# Mutating an antibody Fv against YdeE

The starting design is an antibody Fv bound, in its model, across helices and loops of YdeE, a predicted transcriptional regulator from the Bacteroidota/Chlorobiota group.

Target: MVVNKDKFKLVGLKLKGKTTYQNNQSGKDCGYLWQKFQTEKIFERIPEKLSDEIYAVYYDYEKDETSPFAYFIGCKVTENTVTPPGLDQLIVPAQKYQKFTARGVMPHCISETWKQIWNSDINRKFGFDFEIYDARSKDWNNAEVDIFLSITG

Starting design: VH: EVQLVQSGAEVKKPGESLKISCKGSGYTYIFSLDGWVRQMPGKGLEWMGYIAIDVGKIRYSEKFKVQVTISADKSISTAYLQWSSLKASDTAMYYCARIIYYLPFGLGEVVWGQGTLVTVSS VL: DIVMTQTPLSLSVTPGQPASISCRSSQSLVKPNGDTYLHWYLQKPGQSPQLLIYEASNRASGVPDRFSGSGSGTDFTLKISRVEAEDVGVYYCMQDFDGSHTFGQGTKVEIK

Here is the predicted structure of the unmutated complex.
């Protein structure tokens, strides 16, 4: 399903430096950021959240999915929200997306959906791509996680 | 650097209850499962079930579904395995394991506890 | 229920010689996206199990390159190119297809 979304603001944590899928580096780096997000109670520290949805964002790709990229975890806030000390912000520009819903047993359903994306002929923009974690992701026997994949034209 | 530490060995009589624990050092990673594995004396490994501690979801192997209760306390990163009425056939070594997934690729790491020996005899 | 069958159940190997262990599942462990839900564990005498190979062919951290995994569909193989004394123990295949988890019976590897 193709969806247009206007610009929006997230507050949360940026991964320091870029990461890569090669040699499982992104698993370690992204996993560390999730651990930090939870142990430092970042969710509770984000002001003016528009919802309880948690966005995991892949962005600033150097080329494509085989190249380095940046990573961010956070919540959607109002445009005028002041970012607290020790937290980061990310502005996701207006983009066109193809929406996927990962369905099934967590966490397998997420990785299976990304593998489908990688094996597809979708005209990816390699802009800002993200997963949304909400109440539907909590039933691990029957989960749903939305993935928004930025696309060209 | 992630470690799982299990509660100590138990000697029990048939009919008694028991709750054993598996405590993780550090924080529970959102994309992980804490599983329980039985090894009867001289036998192989049997998967009993798991809990995803951060979301509280539990899945049992069919064989063990009515025999044990799996639970957790998220605030102290601890999973539990519990019997309401032990049988002599419950005599076994019980391991916990944390399976850590590095998305989007899948399984990344497995950390095992040291095991808890449970002996049930009259 | 996915049944996992290992052969042989016991293997006696002269040091420095190769060893090969087979694992067969009652259904395919490969999903349409190419993911393979088959892993190998080693339990050394008196120790907890440890992950050896994940997703059929990937060595876990710290695992020597003399260990290799292969196979697809329902048939999988673990190979040790040159068995060393430290490799003794029981080797298990394990599936985690669709969230269910099952071990094979185990293959005991001993030095001759």
């Amino acid at each position: 399903m193709v969806v247009n979304k206007d610009k929006f603001k997230l507050v949360g944590l940026k991964l320091k430096g870029k990461t890569t899928y090669q040699n499982n580096q992104s698993g370690k780096d992204c996993g560390y950021l999730w651990q930090k997000f939870q142990t430092e109670k970042i969710f509770e520290r984000i002001p003016e959240k528009l919802s309880d949805e948690i966005y995991a964002v892949y962005y600033d790709y150097e080329k494509d999915e085989t190249s380095p990229f940046a990573y961010f975890i956070g919540c959607k806030v109002t445009e005028n929200t002041v970012t607290p000390p020790g937290l980061d912000q990310l502005i996701v520009p207006a983009q066109k997306y193809q929406k996927f819903t990962a369905r099934g047993v967590m966490p397998h359903c997420i990785s299976e959906t990304w593998k489908q994306i990688w094996n597809s002929d979708i005209n990816r923009k390699f802009g800002f791509d993200f997963e949304i974690y909400d109440a539907r992701s909590k039933d691990w026997n029957n989960a749903e996680v939305d993935i928004f994949l930025s696309i060209t034209g | 650097e992630v470690q799982l530490v299990q509660s100590g060995a138990e000697v029990k009589k048939p009919g008694e209850s028991l709750k054993i624990s598996c405590k993780g050092s550090g924080y529970t990673y959102i994309f992980s499962l804490d599983g329980w594995v039985r090894q009867m004396p001289g036998k192989g490994l049997e998967w009993m079930g798991y809990i995803a501690i951060d979301v509280g979801k539990i899945r049992y192997s069919e064989k063990f579904k009515v025999q044990v209760t799996i639970s957790a306390d998220k605030s102290i990163s601890t999973a539990y395995l519990q019997w309401s009425s032990l049988k002599a056939s419950d005599t076994a070594m019980y391991y916990c394991a944390r399976i850590i997934y590095y998305l989007p690729f899948g399984l990344g790491e497995v950390v095992w506890g040291q095991g808890t020996l449970v002996t049930v005899s009259s | 229920d996915i049944v996992m069958t290992q052969t042989p159940l016991s293997l006696s190997v002269t040091p420095g010689q190769p060893a090969s262990i087979s694992c067969r599942s009652s259904q395919s462990l490969v999903k349409p996206n190419g993911d393979t839900y088959l892993h190998w564990y080693l339990q050394k005498p008196g120790q907890s199990p440890q992950l050896l190979i994940y997703e059929a062919s990937n060595r876990a951290s710290g695992v020597p390159d003399r260990f290799s995994g292969s196979g697809s569909g329902t048939d999988f193989t673990l190979k040790i190119s040159r068995v060393e004394a430290e490799d003794v123990g029981v080797y298990y295949c394990m599936q985690d297809f669709d969230g269910s988890h099952t071990f094979g019976q185990g293959t005991k590897v001993e030095i001759k």

Numbering runs sequentially along each chain. Heavy CDR-H1 lies against target Trp34 and Gln35, CDR-H2 covers target Trp140, and CDR-H3 reaches target Tyr21, Pro107, Trp114 and Trp118. Light CDR-L1 meets the charged target pair Glu112 and Lys115. All structures and binding outcomes here are predictions from modeled interfaces, not measurements.

## Heavy Ala52Trp

Q: What does heavy Ala52Trp do in CDR-H2?

A: It is expected to hurt badly. Alanine rests against target Trp140, and with tryptophan the complex cannot be modeled reliably. There is probably no room for another large ring.

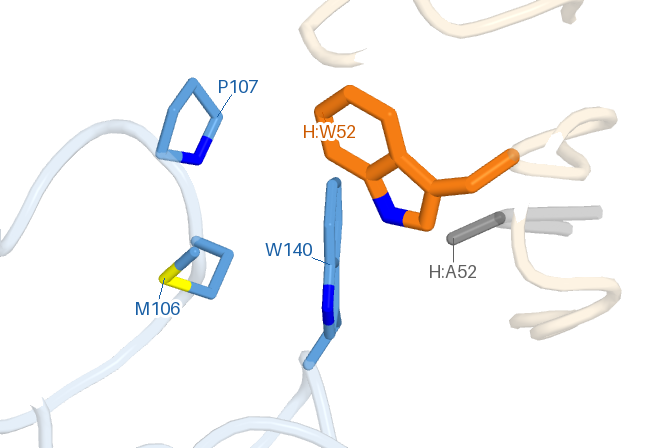
Heavy Ala52Trp near target Pro107 and Trp140, with the old side chain gray, the new one orange and target residues blue. Each close-up shows one of several predicted models, with close polar atoms joined by dashes; the text goes by what most predictions agree on, which may be fewer bonds.

## Heavy Ser32Tyr

Q: How does heavy Ser32Tyr fare in CDR-H1?

A: The predicted effect is strongly negative. Serine only grazes target Trp140, and tyrosine leaves the binding position uncertain. A faint contact need not mean spare room: the ring may crowd its neighbors.

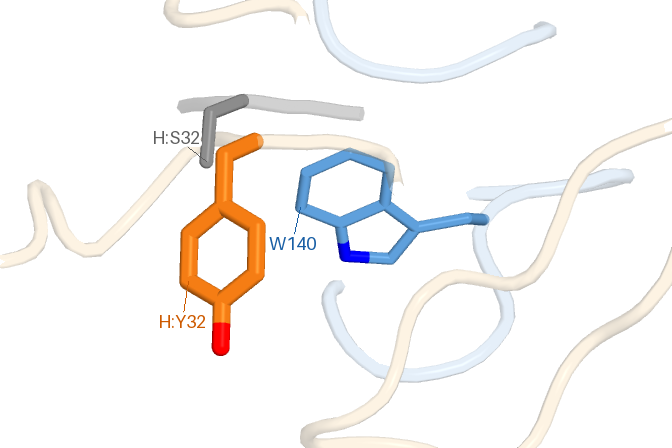
Heavy Ser32Tyr beside target Trp140.

## Heavy Lys57Ser

Q: Heavy Lys57Ser removes a charge. What follows?

A: It is expected to help, and becomes the baseline. Lysine forms a salt bridge with target Asp139 and touches Trp140. Serine gives up the bridge but keeps touching Trp140 and hydrogen-bonds to its backbone. Target Asn141 also gains a hydrogen bond with the heavy Ile58 backbone and contact with heavy Arg59. The shorter side chain may let the loop settle closer.

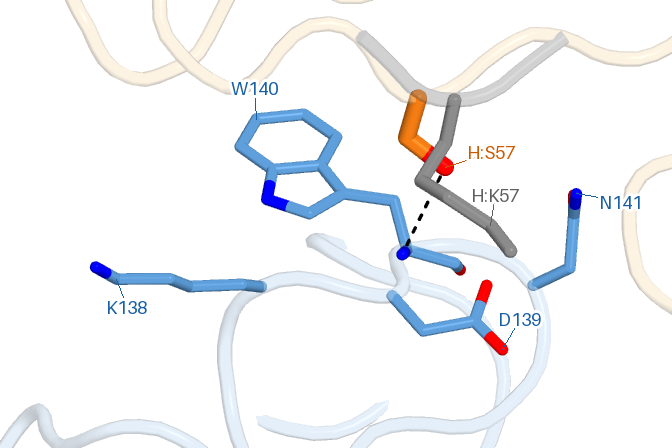
Heavy Lys57Ser with target Asp139, Trp140 and Asn141.

## Heavy Tyr102Lys + light Gly99Arg

Q: What happens when heavy Tyr102Lys + light Gly99Arg adds two positive charges?

A: The pair is predicted to destabilize the complex severely. Tyrosine lies against target Asn24, Gly27 and Lys28, while glycine just brushes target Val105. No dependable arrangement emerges for the mutant. Repulsion from Lys28 or crowding by arginine could contribute, but neither mutation is tested alone.

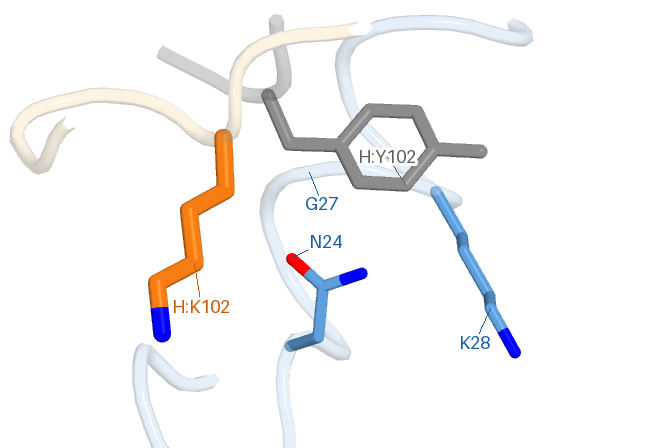
Heavy Tyr102Lys with target Asn24, Gly27 and Lys28.

## Heavy Tyr101Phe

Q: Does the hydroxyl removed by heavy Tyr101Phe matter?

A: Predicted binding is about the same, so the baseline stays. Both rings sit against target Pro107 and His108, suggesting that the hydroxyl adds little.

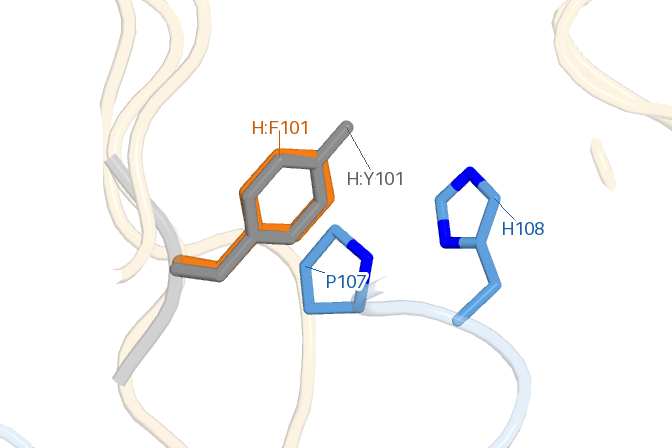
Heavy Tyr101Phe beside target Pro107 and His108.

## Heavy Val55Asp + Gly106His

Q: What comes of heavy Val55Asp + Gly106His?

A: Together they are expected to hurt greatly. Valine contacts target Trp140 and glycine skims target Ser111, but the new design cannot be placed with confidence. Aspartate may suit the aromatic surface poorly, or histidine may not fit; the two effects cannot be separated.

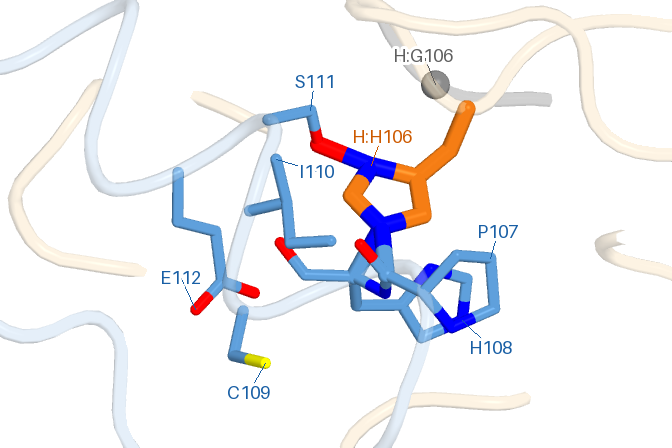
Heavy Gly106His near target residues Pro107 through Glu112.

## Heavy Arg59Asn

Q: How does the shorter, uncharged side chain of heavy Arg59Asn compare?

A: The predicted effect is neutral, and arginine stays. Packing against target Asn141 gives way to a hydrogen bond with the same residue, apparently an even trade.

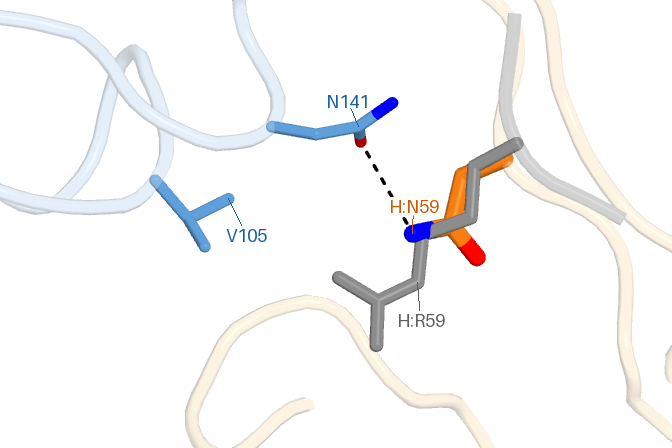
Heavy Arg59Asn with target Val105 and Asn141.

## Light Tyr37His

Q: What does the smaller ring of light Tyr37His change?

A: Little change in binding is expected, and the baseline keeps tyrosine. Histidine no longer packs against target Glu112, but retains the hydrogen bond to it and the contact with target His108. Those may be the interactions that count.

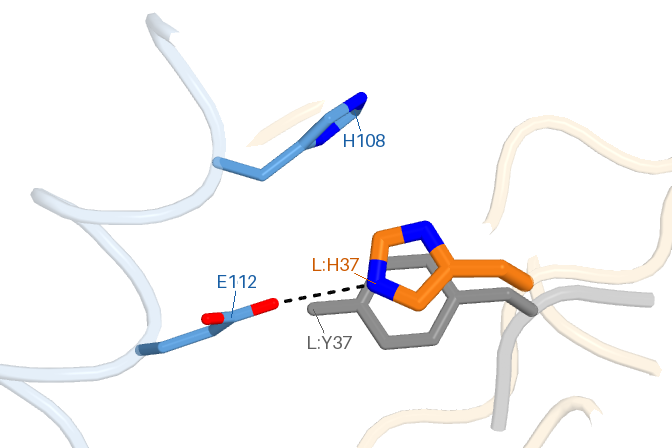
Light Tyr37His beside target His108 and Glu112.

## Heavy Phe105Leu + light Asn33Ser

Q: Heavy Phe105Leu + light Asn33Ser shrinks two side chains. With what result?

A: The pair is predicted to stabilize the complex, and both are carried forward. Leucine keeps phenylalanine's contacts with target Tyr21 and Trp118, so a ring seems unnecessary. Where asparagine hardly reaches target Glu112 and Lys115, serine lies against Glu112 and Gln116. Light Asp35 also gains contact with Glu112, and light Glu55 a salt bridge with Lys115. Either mutation, or both, could be responsible.

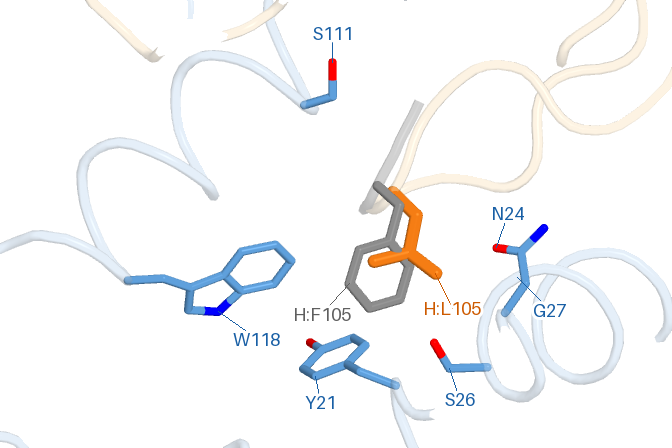
Heavy Phe105Leu with target Tyr21 and Trp118.

## Light Ser33Tyr + Asp35Ile

Q: How does light Ser33Tyr + Asp35Ile fare against the charged helix?

A: The predicted effect is positive, making this design the baseline. Serine contacts target Glu112 and Gln116, whereas tyrosine extends along Lys115, Gln116 and Asn119. Isoleucine keeps aspartate's packing against Glu112 and Lys115 without putting a negative charge beside the glutamate. Target Lys115 loses its salt bridges to light Asp35 and Glu55; broader packing and reduced repulsion together plausibly outweigh that loss.

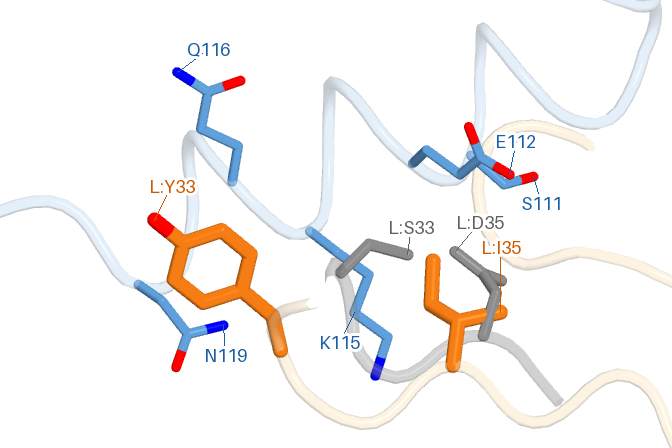
Light Ser33Tyr + Asp35Ile with target Glu112, Lys115, Gln116 and Asn119.

## Light Ile35Gln + Asp96Gln

Q: What do the two amides of light Ile35Gln + Asp96Gln bring?

A: They are predicted to destabilize the complex sharply. Light Gln35 still touches target Glu112, exchanges Lys115 for His108, and hydrogen-bonds to Ser111 and the His108 backbone. Light position 96 swaps its backbone hydrogen bond to target His108 for a bond to Asn141.

The Fv shifts, bringing heavy Tyr50 to target Asn141 and heavy Tyr101 to Trp140. However, light Lys31 loses its salt bridge to target Glu112, light Tyr33 leaves Asn119, and heavy Leu105 leaves Tyr21. The new hydrogen bonds apparently cannot repay these losses.

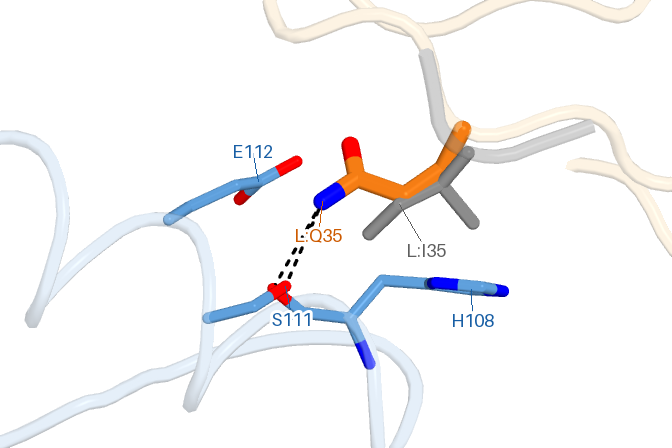
Light Ile35Gln near target His108, Ser111 and Glu112, with the old binder laid onto the new pose.

## Heavy Tyr101Lys

Q: What if heavy Tyr101Lys replaces the ring with a flexible, charged chain?

A: It is expected to hurt. Lysine keeps contact with target Pro107 but loses His108, although heavy Leu107 now touches target Asn24. Since phenylalanine is tolerated here, the ring seems to be the useful feature.

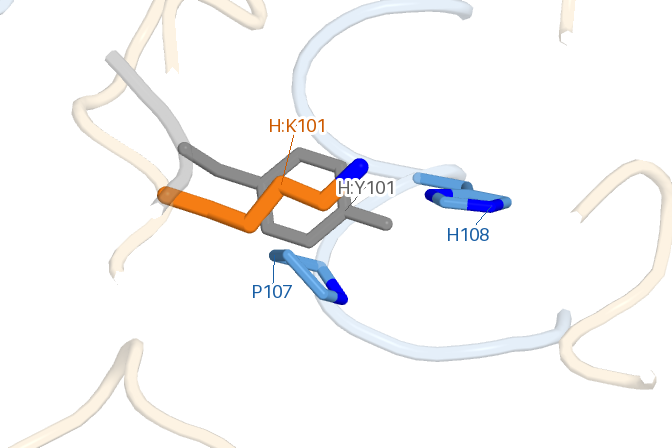
Heavy Tyr101Lys beside target Pro107 and His108.

## Light Lys31Asn

Q: Light Lys31Asn removes a charge from CDR-L1. What is the effect?

A: The predicted effect is large and negative. Lysine packs against target Glu112 and forms a salt bridge with it, while asparagine makes no lasting target contact. Also lost are the contacts of heavy Asp54, light Tyr33 and light Asp96 with target Gln38, Asn119 and His108, respectively. This lysine may therefore help position the whole Fv.

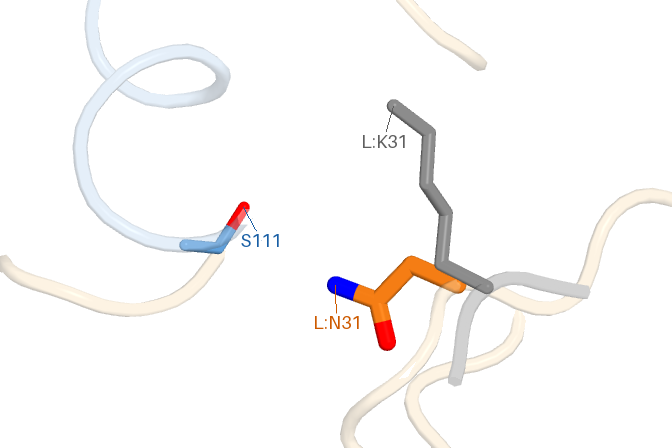
Light Lys31Asn near target Ser111, with the old binder laid onto the new pose.

## Heavy Tyr27Leu + Pro104Leu

Q: How do the two leucines of heavy Tyr27Leu + Pro104Leu fare?

A: They are predicted to destabilize the complex. Heavy Leu27 trades packing against target Gln35 for a backbone hydrogen bond to it and contact with Thr39. Heavy Leu104 keeps target Trp114 and Trp118, exchanges Tyr21 for Tyr58, and loses proline's backbone hydrogen bond to Ser111. Heavy Leu103 and Leu105 lose target Pro107 and Trp118, respectively. Proline may hold CDR-H3 in shape, though its role is not isolated.

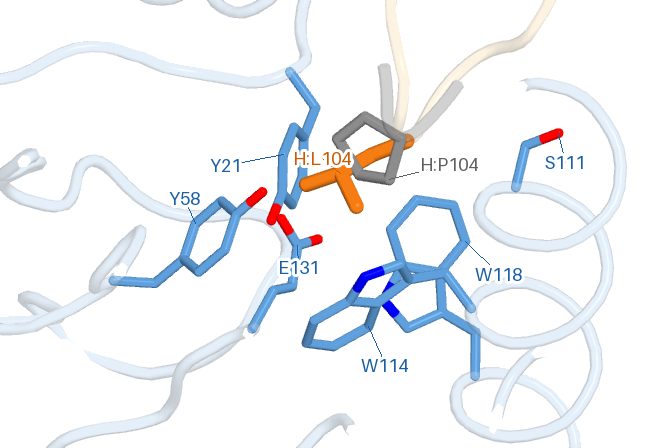
Heavy Pro104Leu with target Tyr21, Tyr58, Trp114 and Trp118.

## What this target wants from a binder

The best design carries heavy Lys57Ser + Phe105Leu and light Asn33Tyr + Asp35Ile, and is predicted to bind far better than the start, with a confidently modeled interface.

Final design: VH: EVQLVQSGAEVKKPGESLKISCKGSGYTYIFSLDGWVRQMPGKGLEWMGYIAIDVGSIRYSEKFKVQVTISADKSISTAYLQWSSLKASDTAMYYCARIIYYLPLGLGEVVWGQGTLVTVSS VL: DIVMTQTPLSLSVTPGQPASISCRSSQSLVKPYGITYLHWYLQKPGQSPQLLIYEASNRASGVPDRFSGSGSGTDFTLKISRVEAEDVGVYYCMQDFDGSHTFGQGTKVEIK

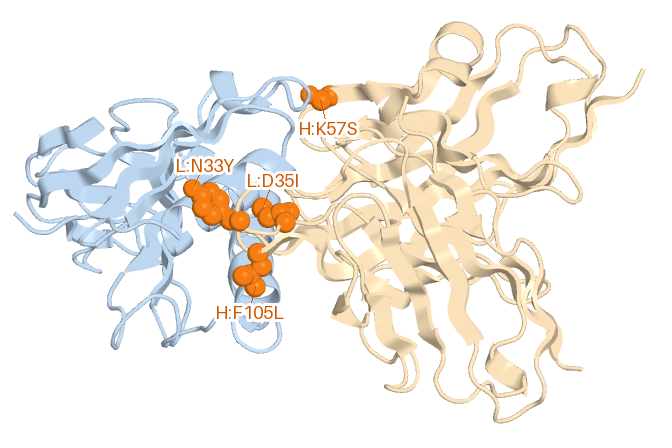
The final complex, with the target pale blue, the binder pale orange and side chains that differ from the start as orange spheres.

On the heavy chain, the predictions favor small residues around target Trp140: Ser32, Ala52 and a hydrogen-bonding Ser57. They favor an aromatic ring at 101 against target Pro107 and His108. Heavy Tyr102, Pro104 and a hydrophobic residue at 105 carry much of the remaining CDR-H3 contact, though the evidence for them comes from paired mutations.

On the light chain, they favor a positive Lys31 opposite target Glu112, tyrosine or histidine at 37, and Tyr33 together with Ile35 along the helix. They argue against bulk at heavy 32 or 52, and against new polar contacts that displace established ones. Each salt bridge needs its own judgment: those to target Asp139 and Lys115 appear expendable, while the one to Glu112 appears worth keeping.